Scientist: The target is an endosialidase from Cellulosilyticum: MAVVNEIIRVEENGALSFGNYELQEKTKVVDFEVEGRFYKAKTFYEVTKLKRDGALVYESLPGTAVHQFKVTDNGVSFEVEGNGSSQITMELEPATDYKLIISDVTVGNIRSTVSGKLSFSVDCAKEAQTVEIKKVK

The starting nanobody, numbered sequentially, is: QVQLQESGGGLVQAGGSLRLSCKASGITSISYAMTWYRQAPGKERELVALINLLGIIKTVDSVKGRFTISRDNVQNTVYLEMNNLKPEDTAVYYCNAVRSILYKEYWGQGTQVTVSS

Predicted structure:
């Protein structure tokens, strides 16, 4: 896997890929349209952030590259790479329990805030990681 | 429990004007990206205008300068002001509300706009 040199792209299967943590200066793509929704991506070594129609989708501190970001029936999945550990924040359904799976290992359940924010760490030091987040009923 | 109720459609002559309303209940519209879509018979649904959570407006080129989206937070209502209407604007117009990628997307039932020459 590699950084996303065009900052954000749509893959052939409709998934999103975004982020270039190798950049030394903040770089943005605004008004990136996918199926009638407008994305803003901001990325460099300190942060990768994606918004859709003004709402947070994904943020990492420090920056990451994300591949194959997909919305599933009851969650999201993606692949993430970076220089080390990254703190990831997403906005999902508010006050909801999610199961977090990193590289096929169930890490545990985490609960989104009343505003829908969900935060966790992923360690990408050795290799890119897969992340699945599944709603727990 | 969440409802989007469109109104204001109807029959109008070319060159005329209409104002569509989308009253939201069960959600606060300022917390959502609110979008008007339209669908003509035999065509795919297309975006017309959007006002996002930050108040930023997007309008497609085909209606730019003729259609204006706005939001009244007190009335919890989104409007589409349509001026200089053309027969090609004939469609069912739908109100849509969306927030996060996992949040349930809400749709109204649509209101018919018919523009005759």
């Amino acid at each position: 896997m590699a950084v996303v040199n065009e900052i954000i792209r749509v893959e052939e299967n409709g998934a999103l890929s975004f982020g270039n943590y190798e950049l030394q200066e903040k770089t943005k793509v605004v008004d990136f349209e996918v199926e009638g929704r407008f994305y803003k991506a901001k990325t460099f070594y300190e942060v990768t952030k994606l918004k859709r129609d003004g709402a947070l989708v994904y943020e990492s501190l420090p920056g990451t590259a994300v591949h194959q970001f997909k919305v599933t029936d009851n969650g999201v999945s993606f692949e993430v790479e970076g220089n080390g550990s990254s703190q990831i924040t997403m906005e999902l359904e508010p006050a909801t329990d999610y199961k977090l799976i990193i590289s096929d290992v169930t890490v545990g359940n985490i609960r989104s805030t009343v505003s829908g924010k969900l935060s966790f760490s992923v360690d990408c030091a050795k290799e890119a990681q897969t992340v699945e987040i599944k709603k727990v009923k | 429990q969440v409802q989007l109720q469109e109104s204001g459609g109807g029959l109008v002559q070319a060159g005329g004007s209409l104002r569509l309303s989308c009253k939201a209940s069960g959600i606060t519209s300022i917390s959502y990206a609110m979008t008007w879509y339209r669908q003509a018979p035999g065509k795919e649904r297309e975006l017309v205008a959007l006002i996002n959570l930050l108040g930023i407006i997007k309008t497609v080129d085909s209606v730019k300068g003729r259609f204006t989206i706005s939001r009244d937070n007190v009335q919890n209502t989104v409007y589409l002001e349509m001026n200089n209407l053309k027969p090609e604007d004939t469609a069912v117009y739908y109100c849509n509300a969306v927030r996060s990628i996992l949040y349930k997307e809400y749709w109204g039932q649509g209101t018919q706009v018919t523009v005759s020459s």

Colleague: All structures and outcomes here are computational predictions, not assay results.

Scientist: Is binding better after L54N in the nanobody's CDR2?

Colleague: Better, yes, as predicted, so it's kept. Leucine rests against target G54, while asparagine hardly reaches it. The contacts don't explain the gain, though a polar group may suit a partly exposed spot.

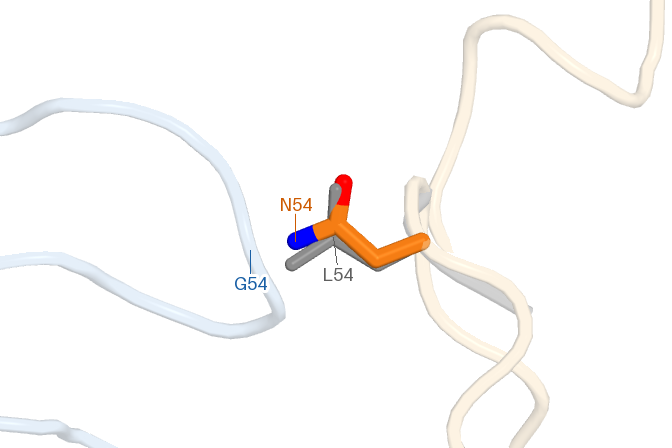
L54N near target G54, with the old side chain gray, the new one orange and target residues blue. Only one of the repeated predictions is pictured each time, with dashes for its possible hydrogen bonds; the description keeps to bonds found in a majority of the models.

Scientist: With K58R, also in CDR2, is binding tightened or loosened?

Colleague: Seemingly neither in the model, so lysine stays. Both positive side chains form a salt bridge with target D31 and lie against target F38.

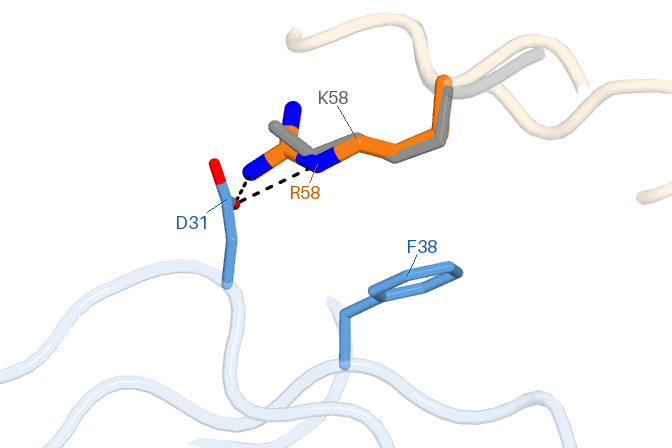
K58R with target D31 and F38.

Scientist: Would you expect I101R with L102V, in CDR3, to help engagement?

Colleague: No, they should hinder it greatly. I101 and L102 cover a largely hydrophobic target patch including V57, F69, V71 and L92, and the variant has no reliable placement. Burying a charge there is probably costly, but valine's shorter reach could also matter.

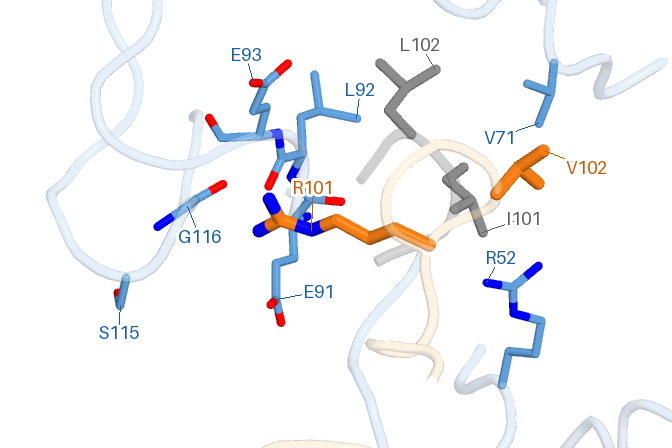
I101R and L102V, overlaid on the earlier pose, near target R52, V71 and L92.

Scientist: Is binding better after N52H in CDR2?

Colleague: No, it's predicted to be far worse. Histidine meets target D53 as asparagine does, but binder K58 loses contact with target F38. The bulkier ring may nudge the loop out of place.

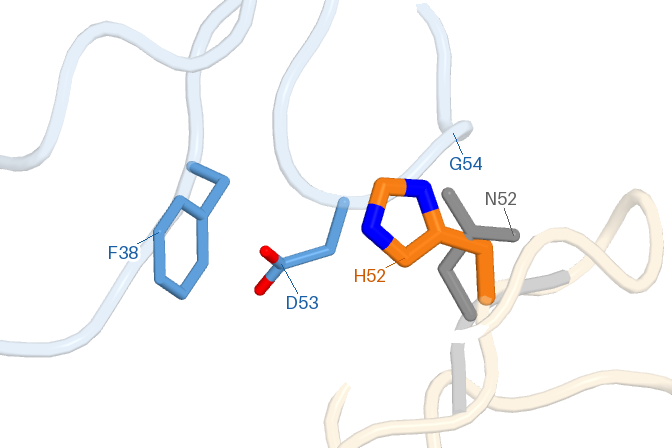
N52H with target F38, D53 and G54.

Scientist: Do N52D and, in CDR3, V98A tighten or loosen binding?

Colleague: Tighten it, by the look of the model, and both carry forward. Aspartate still sits against target D53, despite their like charges, while alanine largely withdraws from target R37. Binder L53, R99 and S100 gain hydrogen bonds to target D53, R52 and L56 respectively. The loops may settle better, though neither edit can be credited alone.

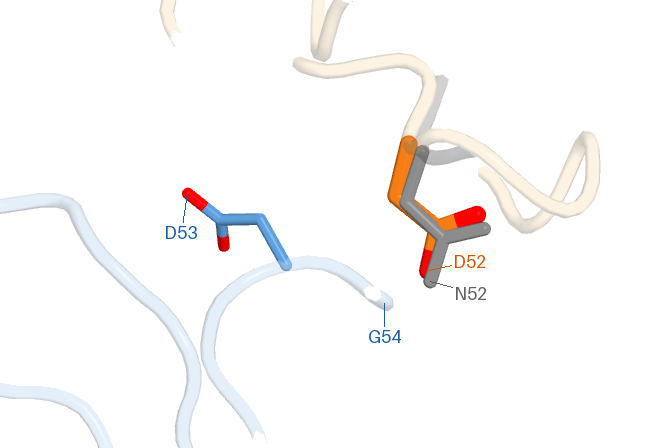
N52D with target D53 and G54.

Scientist: Should L50F in CDR2 with R99E in CDR3 help?

Colleague: No, predicted engagement suffers badly. Phenylalanine presses on target F38 and D53, which leucine only grazes. Glutamate keeps the backbone hydrogen bond to target R52 but loses arginine's salt bridge with target E91, and binder S100 loses hydrogen bonds. Charge reversal is a plausible cause, as is crowding by the ring.

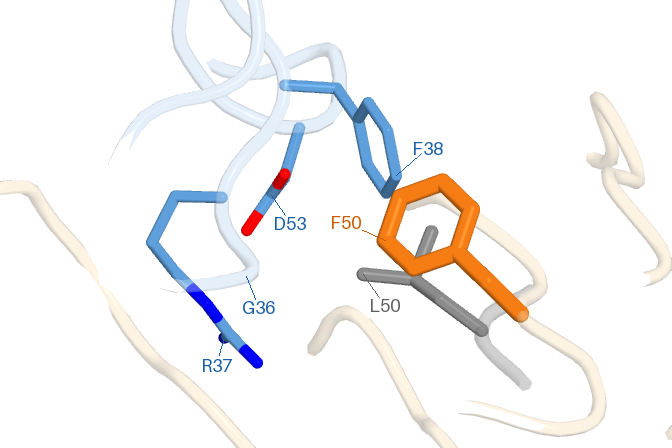
L50F with target G36, R37, F38 and D53.

Scientist: Is binding better after K58R with A98D?

Colleague: No, the prediction is worse. Arginine preserves lysine's contacts and was neutral alone, which points toward A98D. Unlike the small alanine, aspartate forms a salt bridge with target R52, but it also approaches negative target D53. Binder T35, R99 and S100 lose hydrogen bonds, perhaps outweighing that bridge.

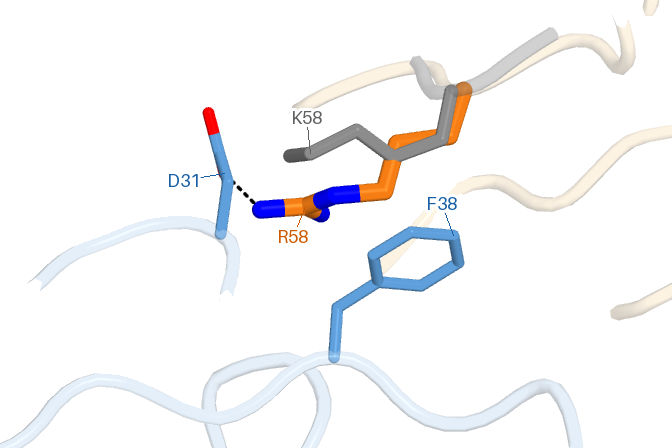
K58R with target D31 and F38.

Scientist: With L50F and L102K, is binding tightened or loosened?

Colleague: Greatly loosened, in the model. Phenylalanine again meets target F38 and D53. Lysine trades leucine's packing on target V71, G75 and V76 for hydrogen bonds to the backbone of target T72 and D73. That may be a poor exchange, although L50F could share the blame.

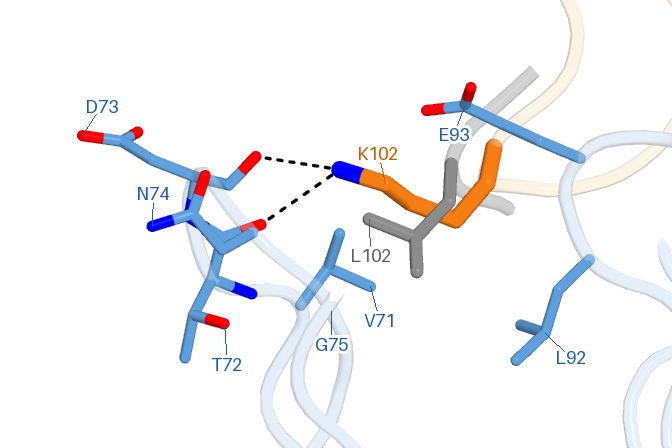
L102K with target V71, T72, D73 and L92.

Scientist: Would you expect L53R with K58V, both in CDR2, to help?

Colleague: No, they should hinder engagement. Arginine gains a salt bridge with target E91 but loses leucine's backbone hydrogen bond to target D53. Valine still touches target F38 but cannot pair with target D31. The new bridge apparently doesn't cover those losses.

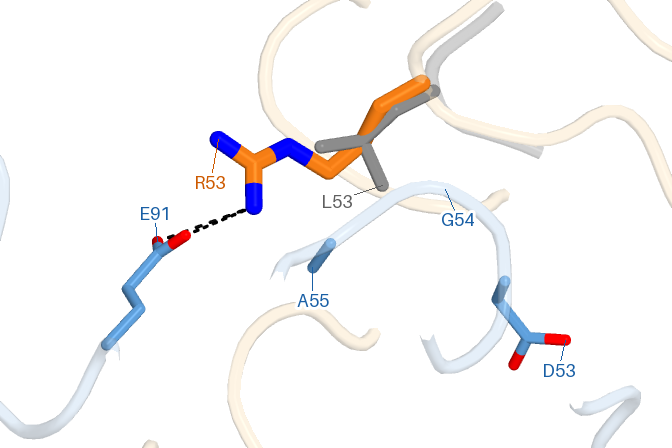
L53R with target D53, A55 and E91.

Scientist: Is binding better after S100P with I101L in CDR3?

Colleague: Better, yes, by prediction, and the pair joins the best design so far. Proline gives up serine's hydrogen bonds to the backbone of target L56 and E91, and nestles against target R52, A55 and V57. Leucine retains target V57, F69 and L92 while releasing V71 and V76. Proline may also stiffen the loop usefully, but the edits' contributions can't be separated.

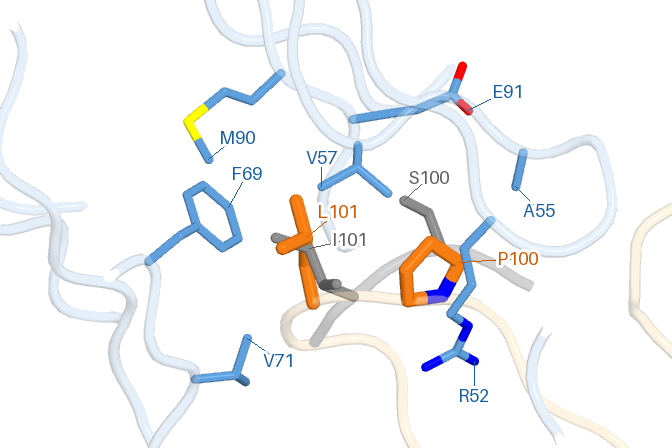
S100P and I101L with target R52, A55, V57 and F69.

Scientist: Do L50V and R99K tighten or loosen binding?

Colleague: The model has it much looser. Valine touches target F38, which leucine only brushes. Lysine keeps the backbone hydrogen bond to target R52, yet loses the salt bridge with target E91 despite its charge. Arginine's reach may matter, though position 50 changes here too.

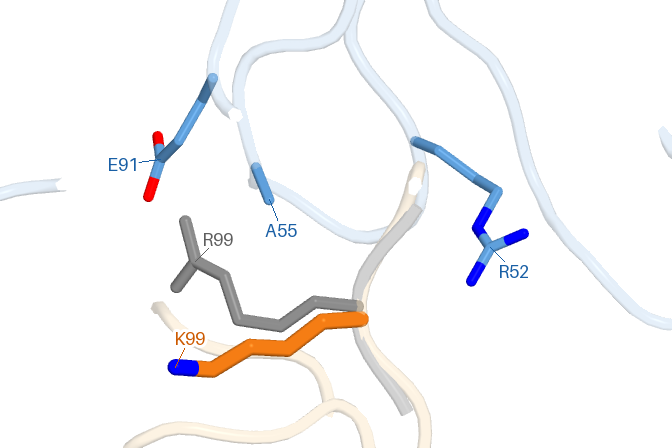
R99K with target R52, A55 and E91.

Scientist: Should K58P with L102P help engagement?

Colleague: No, they're expected to hinder it severely, and no dependable pose emerges. Proline can't supply lysine's salt bridge to target D31, or leucine's reach toward target L92 and Y98. It may also distort the backbone at either site.

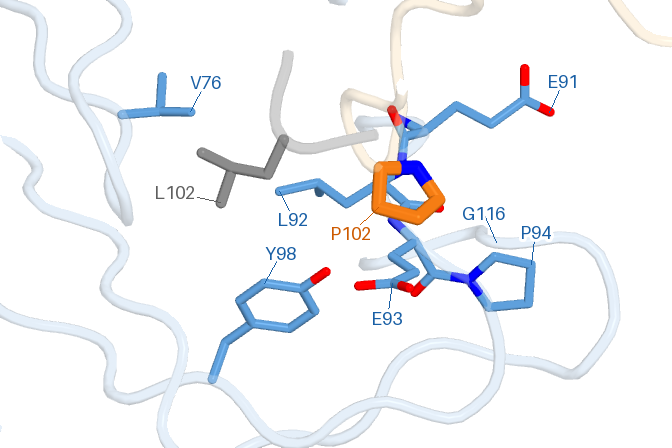
L102P, overlaid on the earlier pose, near target V76, L92 and Y98.

Scientist: Is binding better after L102I?

Colleague: Not better; the prediction is about unchanged, so leucine remains. Isoleucine leaves target N74, G75, L92 and Y98 for E93, while binder Y103 shifts toward target V71 and T72. The tyrosine may compensate by covering hydrophobic surface.

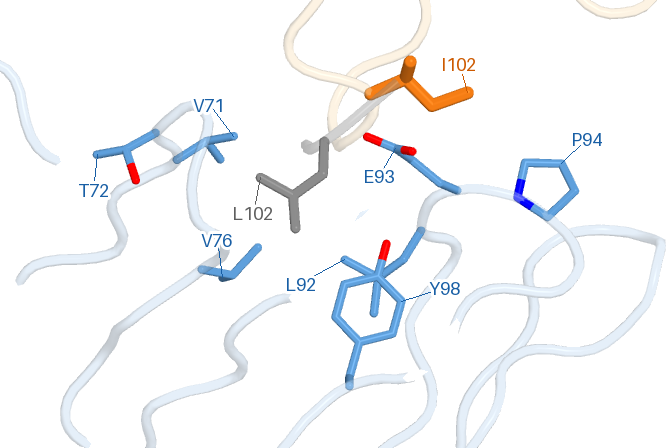
L102I with target V71, L92, E93 and Y98.

Scientist: With P100K and E105T in CDR3, is binding tightened or loosened?

Colleague: Sharply loosened, as modelled. Lysine abandons proline's packing and pairs with target E91, while binder R99 loses its own bridge to that residue. Threonine drops glutamate's salt bridge with target R37. Lysine seems merely to take over an existing partner, with losses at both edited sites.

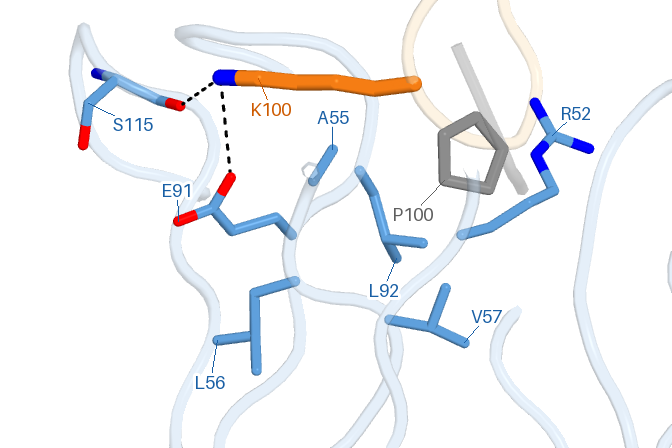
P100K with target R52, V57, E91 and S115.

Scientist: Would you expect D52F with N96A, in CDR3, to help?

Colleague: No, they should hinder engagement heavily, and the model can't place the binder with confidence. Alanine can't make asparagine's hydrogen bond to target R37. Phenylalanine puts a ring beside target D53, as histidine did, so crowding is plausible too.

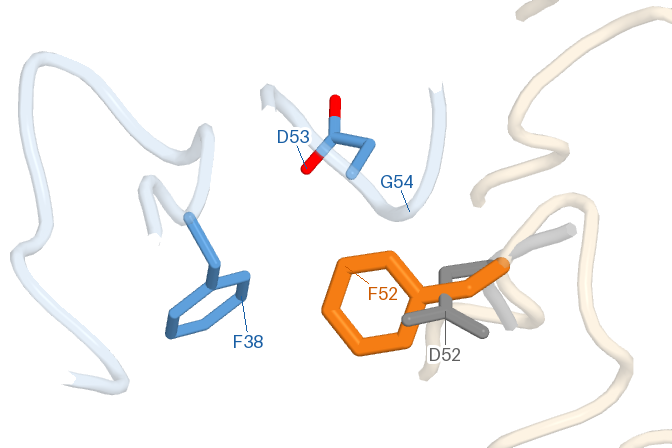
D52F with target F38, D53 and G54.

Scientist: Is binding better after A33I in CDR1 with L102R?

Colleague: No, it's predicted to be far worse, with no trustworthy pose. Isoleucine adds bulk where alanine fits against target D53, and arginine brings charge where leucine lies on target L92 and Y98. Either could be responsible.

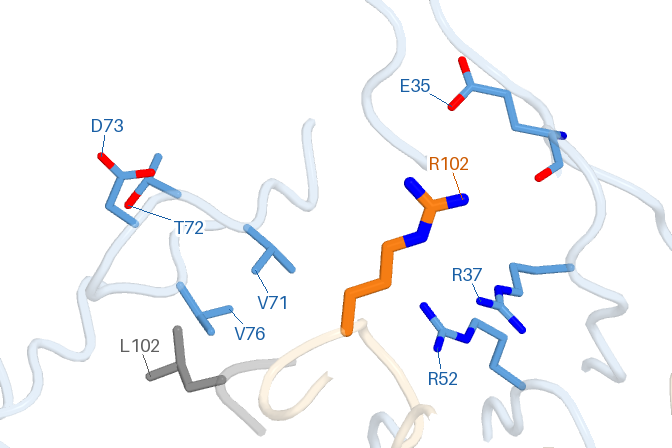
L102R, overlaid on the earlier pose, near target V71, T72, D73 and V76.

Scientist: Which design is best overall?

Colleague: The one carrying N52D, L54N, V98A, S100P and I101L. Its predicted binding is far better than the start's, with a confidently modelled interface: QVQLQESGGGLVQAGGSLRLSCKASGITSISYAMTWYRQAPGKERELVALIDLNGIIKTVDSVKGRFTISRDNVQNTVYLEMNNLKPEDTAVYYCNAARPLLYKEYWGQGTQVTVSS

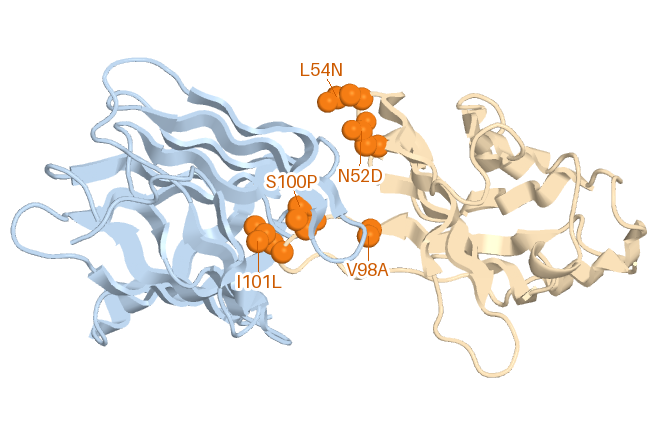
The final complex, with the target pale blue, the binder pale orange and side chains changed from the start as orange spheres.

Scientist: What does this target want from a binder?

Colleague: The predictions favor a hydrophobic CDR3 tip. Binder P100 and L101 cover target A55, V57 and F69, leucine or isoleucine suits position 102, and binder Y103 lies along target L92 to P94.

Around that, they favor matched polar partners: lysine or arginine at binder 58 for target D31, arginine at 99 for target E91, and binder T35, N96 and E105 for target R37. They also lean toward compact residues at binder 33, 52 and 98, asparagine at 54, and leucine at 50 and 53.

They argue against charges at binder 100 to 102, rings at 52, and new salt bridges that displace existing contacts. Most of those warnings come from paired edits, so blame on any single residue remains tentative.